Designing a nanobody against an Actinoplanes anti-sigma factor antagonist

The target is an anti-sigma factor antagonist from Actinoplanes, or possibly one domain of it.

Target sequence: MNTYAVAQDDDLDALVVTPLADLDRDVAEEIRPALMSAAGAGRDVVVDLHAVHLIDSAGLGLLVRAHREAKRHGAQLSLAEPSRFVQTVLHTMRLDGVFSVVGSRSGPG

Starting nanobody, numbered sequentially along the chain: QVQLQESGGGLVQAGGSLRLSCAVSGITISNAIMYWYRQAPGKQRELVAIILGNGITNYADSAKGRFTISRDNTKNTVYLQMDNLKPEDTAVYYCNAFVGEDDYWGQGTQVTVSS

Every structure and binding effect described here is a computer prediction rather than a measurement.

1. Problem: The starting nanobody is the working design, against which variants are compared. Its N58, in CDR2, rests against the target's L54 and F85, while G100, in CDR3, only grazes the target's M93. What do N58H and G100F do together? Solution: The pair is predicted to weaken binding and is dropped. The variant has no reliable modelled pose. Both swaps introduce rings that might crowd the interface, but their effects cannot be separated.

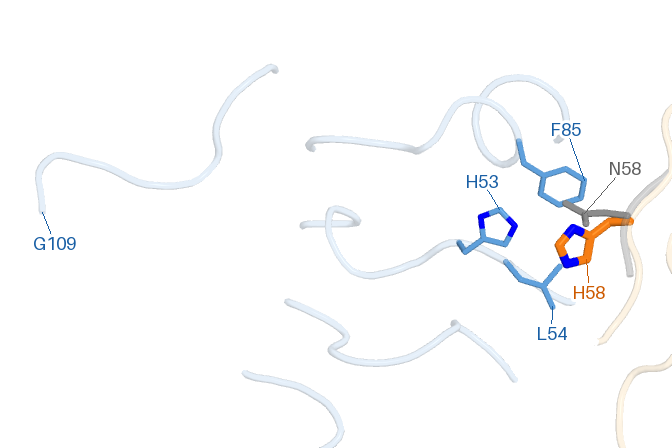
N58H is shown near the target's H53, L54 and F85, with the old side chain gray, the new one orange and target residues blue. The close-ups each come from a single predicted structure, whose polar contacts are dashed; a bond that most other predictions lack is treated as absent in the text.

2. Problem: The nanobody's I56, in CDR2, lies against F85 on a target helix. How does I56M fare? Solution: Predicted binding is far weaker, so isoleucine stays. No dependable pose emerges. Methionine is also hydrophobic, but it is longer and more flexible, which suggests that this spot needs a compact, branched shape.

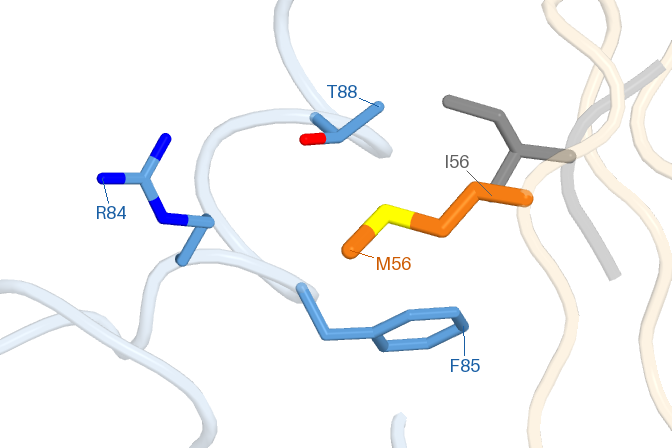
I56M is shown with the target's R84, F85 and T88.

3. Problem: Another CDR2 residue, I50, also leans on the target's F85. What follows from I50L? Solution: This swap is predicted to weaken binding and is set aside. The model cannot place the variant with confidence. Leucine is the same size as isoleucine but branches farther from the backbone, which may spoil the fit against the ring.

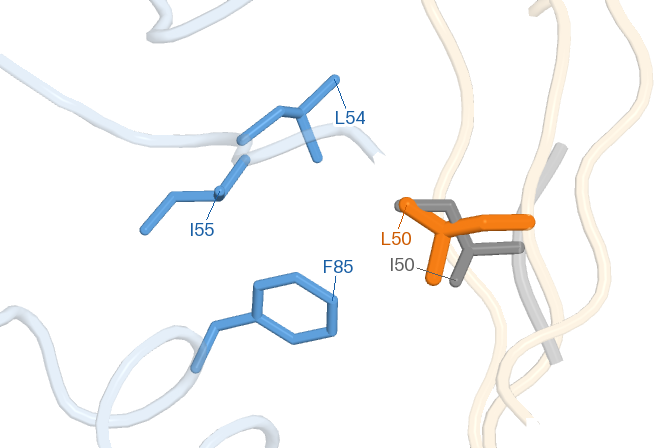
I50L is shown with the target's L54, I55 and F85.

4. Problem: In CDR3, F98 covers the target's S57, L60, G61 and M93, while E101 touches the target's V64 and forms a salt bridge with its R68. What happens with F98S and E101R? Solution: A large loss of binding is predicted, and neither swap is kept. The pose is uncertain. Serine gives up a broad nonpolar surface, and arginine puts a positive charge where the target already has one, so either could be responsible.

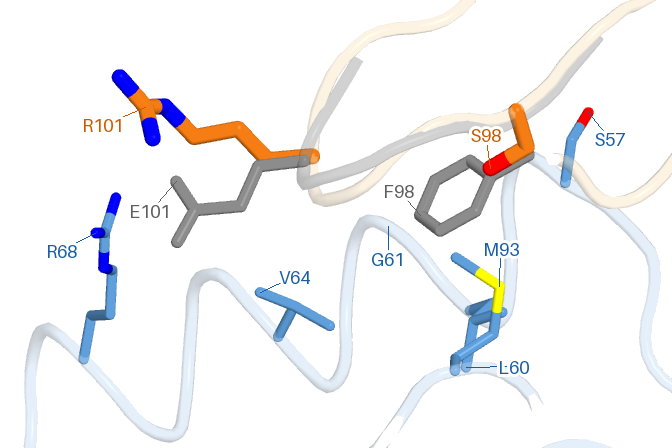
F98S and E101R are overlaid on the earlier pose, with the target's S57, L60, G61, V64, R68 and M93.

5. Problem: The nanobody's D103, in CDR3, sits against the target's S57. What is the effect of D103G? Solution: The variant is predicted to bind more weakly, so aspartate remains. Glycine makes no lasting contact, and the nanobody's framework residue Y37 loses a hydrogen bond to the target's S57. The aspartate may help hold its neighbours in position.

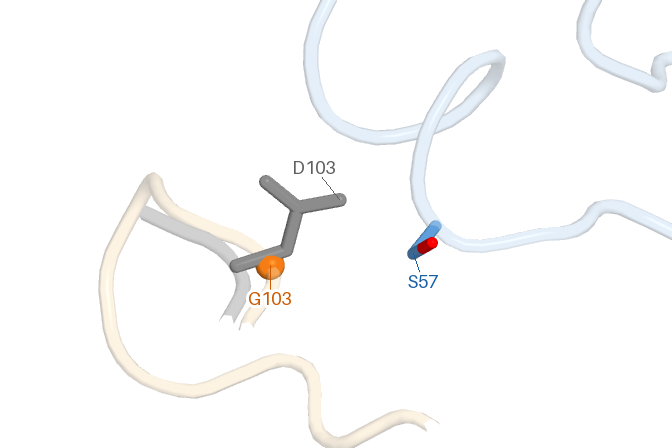
D103G is shown with the target's S57.

6. Problem: I33, in CDR1, touches the target's M93, and L52, in CDR2, nestles against the target's F85, T88, V89 and T92. How do I33K and L52I affect binding? Solution: Together they are predicted to weaken it sharply, and both are discarded. No trustworthy pose is found. Lysine brings a charge to a hydrophobic patch and isoleucine reshapes a well-surrounded side chain, and either might disrupt packing.

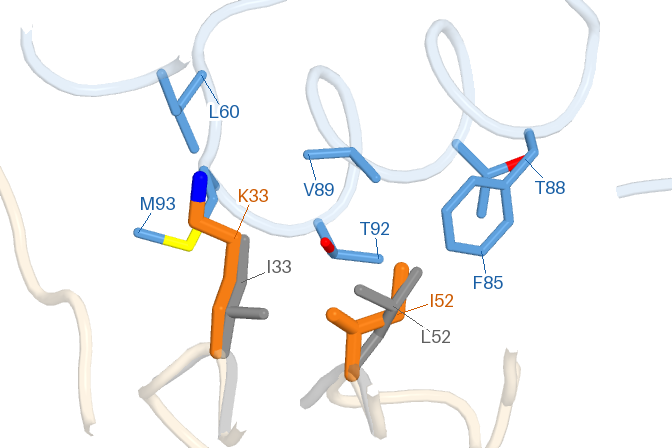
L52I and I33K are overlaid on the earlier pose, with the target's L60, F85, T88, V89, T92 and M93.

7. Problem: Y35, in CDR1, lies against the target's D56 and S57 and hydrogen bonds to the backbone of that serine. What does Y35K do? Solution: Modelled binding falls steeply, and tyrosine stays. The variant lacks a convincing pose. Lysine might seem a natural partner for the target's D56, but it may be unable to replace the backbone hydrogen bond at the start of this helix.

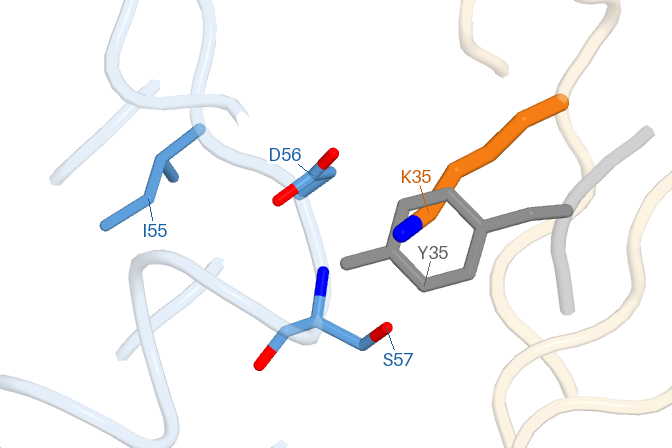
Y35K is shown with the target's I55, D56 and S57.

8. Problem: The nanobody's I33 rests on the target's M93, which G100 only brushes. What comes of I33L with G100V? Solution: The pair is predicted to strengthen binding, and this variant becomes the working design. L33 reaches the target's V89 as well as M93, and V100 settles against the target's M93 and L95, although the nanobody's E101 loses touch with the target's V64. Fuller coverage of the hydrophobic patch probably explains the gain, though neither swap can be credited alone.

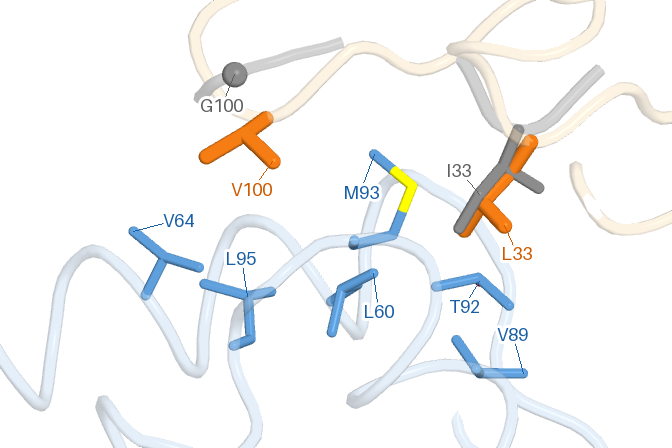
I33L and G100V are shown with the target's L60, V64, V89, T92, M93 and L95.

9. Problem: The nanobody's Y35 now hydrogen bonds to the backbone of the target's I55 and S57 and lies against its D56 and S57. The nanobody's I56 touches the target's F85. How do Y35E and I56V fare? Solution: Stronger binding is predicted, and both swaps enter the working design. E35 hydrogen bonds to the side chain and backbone of the target's S57, despite the like charge of nearby D56, and V56 touches the target's F85 and T88. Elsewhere, the nanobody's I50 gains contact with the target's L54 and D56, and L33 trades the target's V89 for S57. The nanobody's Y37 loses its packing against the target's D56 and its bond to the S57 backbone. Glutamate's hydrogen bonds may outweigh the repulsion, but the gain could also come from valine.

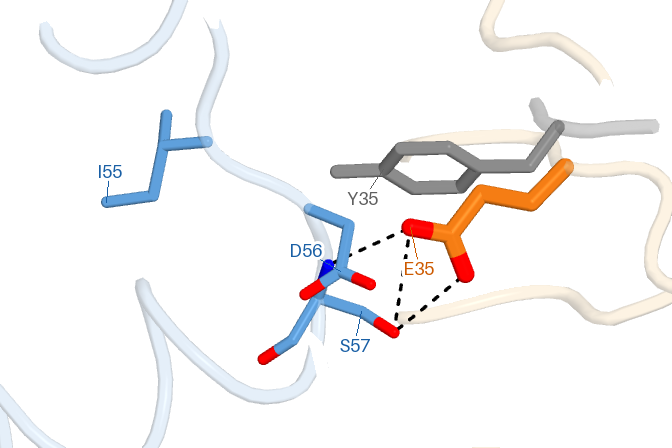
Y35E is shown with the target's I55, D56 and S57.

10. Problem: The nanobody's E35 hydrogen bonds to the target's S57 beside D56, and N54, in CDR2, touches the target's T92. What results from E35R and N54S? Solution: The variant is predicted to bind far more weakly and is dropped. Its pose is unresolved. Arginine cannot accept hydrogen bonds as glutamate does, which fits the result with lysine here, although the shorter serine may also cost a contact.

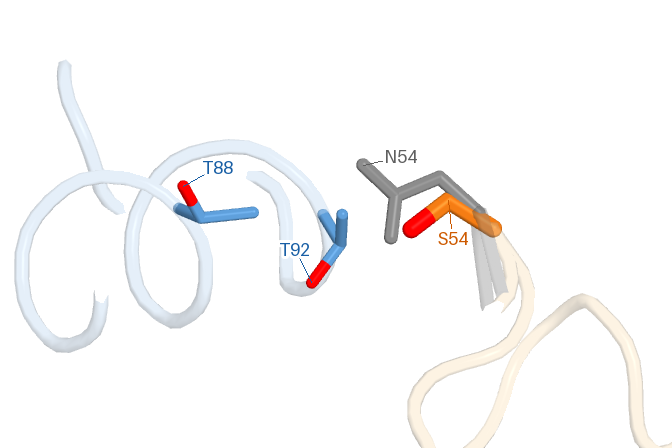
N54S is overlaid on the earlier pose, with the target's T88 and T92.

11. Problem: N31, in CDR1, has no lasting target contact, while E35 is bonded to the target's S57. What do N31F and E35N do? Solution: They are predicted to weaken binding greatly, and neither is retained. F31 makes no stable contact either, and N35 only skims the target's S57. Asparagine is shorter than glutamate and uncharged, so it probably cannot sustain the hydrogen bonds, though F31 may share the blame.

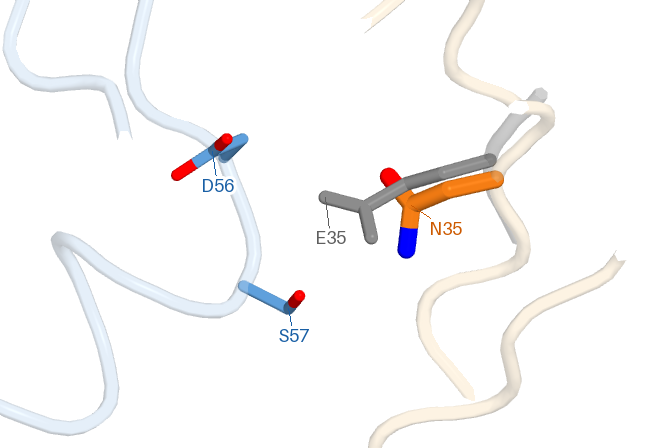
E35N is shown with the target's D56 and S57.

12. Problem: The nanobody's L33 contacts the target's S57 and M93, and its T57, in CDR2, just brushes the target's F85. What is the effect of L33Y with T57I? Solution: Predicted binding drops markedly, leaving the working design unchanged. The model gives no firm pose. Tyrosine may be too bulky for the space leucine fills, but a contribution from I57 cannot be excluded.

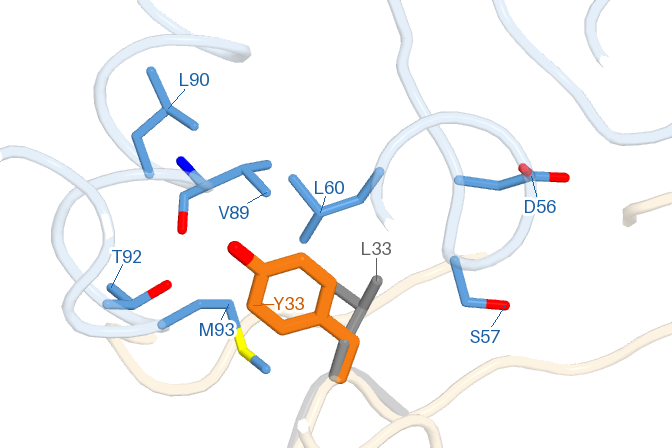
L33Y is overlaid on the earlier pose, with target residues including S57, L60, V89 and M93.

13. Problem: The nanobody's V56 touches the target's F85 and T88, and its F98 covers the target's S57, L60, G61 and M93. What happens with V56K and F98M? Solution: Much weaker binding is expected, so both swaps are rejected. No reliable pose results. Lysine is long and flexible, like the methionine tried at position 56, while M98 lacks a flat ring to lay over the target's glycine. Either change could account for the loss.

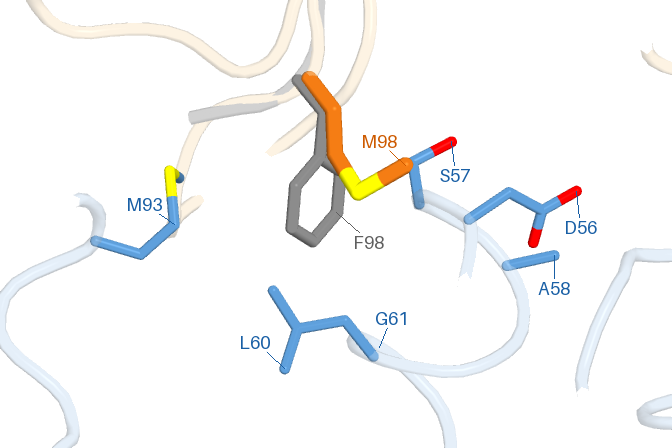
F98M is overlaid on the earlier pose, with target residues including S57, L60, G61 and M93.

14. Problem: The nanobody's N31 makes no persistent contact with the target. How does N31D fare on its own? Solution: It is predicted to strengthen binding and joins the working design. D31 merely grazes the target's M93, so the contacts do not explain the gain. An effect on CDR1 shape or overall charge is possible.

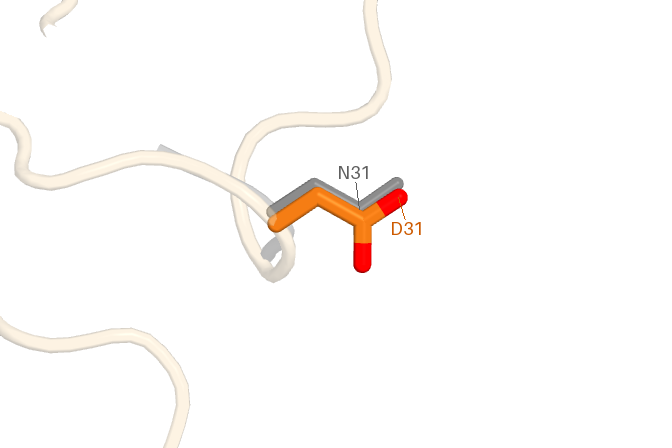
N31D is shown with no target residue close enough to be drawn.

15. Problem: The nanobody's V56 rests against the target's F85. What follows from V56F? Solution: The swap is predicted to weaken binding severely, so valine stays. F56 finds no stable contact, and the nanobody's I50 also loses its hold on the target's F85. The ring is probably too large, consistent with a preference here for short, branched side chains.

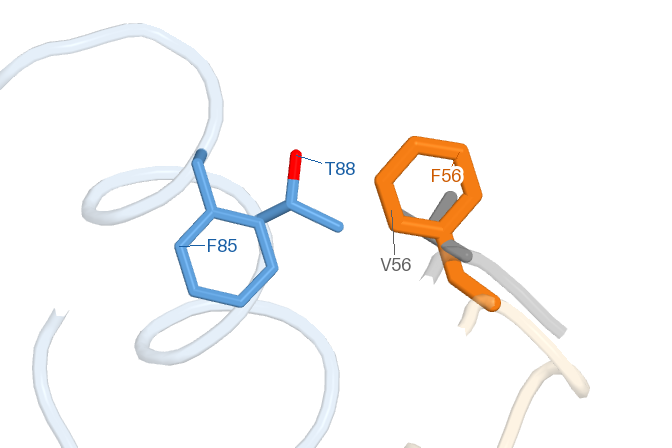
V56F is shown with the target's F85 and T88.

16. Problem: The nanobody's D31 lightly touches the target's M93, and F98 spans the target's S57, L60, G61 and M93. What do D31K and F98R do together? Solution: Computed binding is far weaker, and the pair is dropped. The pose cannot be trusted. Arginine likely suits this largely nonpolar surface poorly, though reversing the charge at position 31 may matter too.

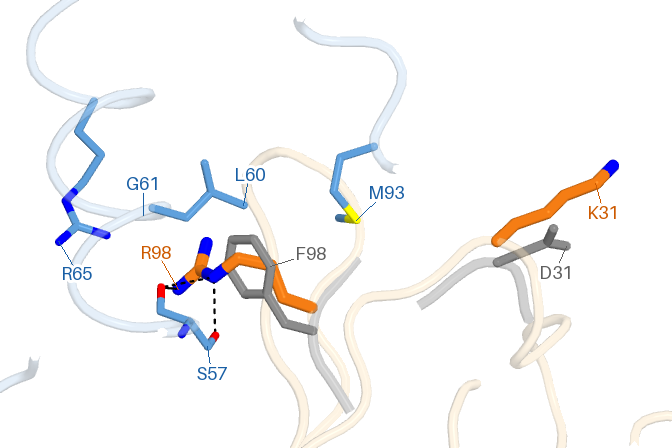
F98R and D31K are shown with the target's S57, L60, G61, R65 and M93.

17. Problem: The nanobody's L33 lies against the target's M93. What is the effect of L33S? Solution: This single swap is predicted to weaken binding greatly, so leucine is kept. The variant has no dependable pose. Small, polar serine probably leaves the methionine uncovered, suggesting that this position needs a medium-sized hydrophobic side chain.

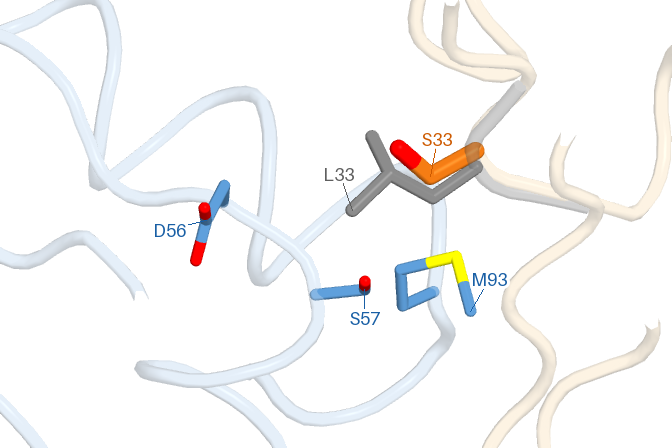
L33S is overlaid on the earlier pose, with the target's D56, S57 and M93.

The best design overall is variant 14, which carries N31D, I33L, Y35E, I56V and G100V. It is predicted to bind far more strongly than the starting nanobody, and its interface is modelled with confidence.

Final sequence: QVQLQESGGGLVQAGGSLRLSCAVSGITISDALMEWYRQAPGKQRELVAIILGNGVTNYADSAKGRFTISRDNTKNTVYLQMDNLKPEDTAVYYCNAFVVEDDYWGQGTQVTVSS

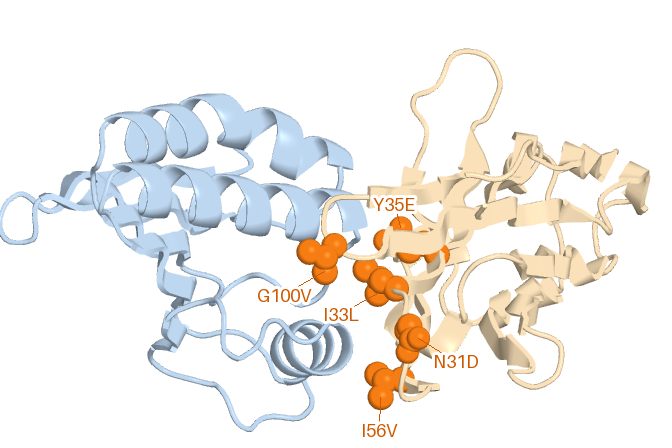
The final complex is shown with the target pale blue, the nanobody pale orange and the side chains that differ from the start as orange spheres.

The predictions favor a nanobody that covers the target's hydrophobic surface with closely fitted side chains. Around the target's F85, that means isoleucine at nanobody position 50, leucine at 52 and valine or isoleucine at 56, flanked by N54 on the target's T92 and by L47 and N58 on the target's L54. Around the target's M93, they favor leucine at nanobody position 33, valine at 100 and phenylalanine at 98, although the last two were only changed alongside other swaps.

For the polar contacts, the predictions favor a hydrogen bond acceptor that reaches the target's S57, as the nanobody's E35 does, with Y37 bonded to the target's D56 and E101 paired with the target's R68. They also prefer aspartate at nanobody positions 31 and 103, though neither makes substantial contact in the final complex.

On the nanobody, the predictions argue against long or bulky side chains at 56, leucine at 50, a small polar residue at 33 and a positive charge at 35, however inviting the target's D56 looks. Less certainly, they also discourage lysine or tyrosine at 33 and any loss of the ring at 98.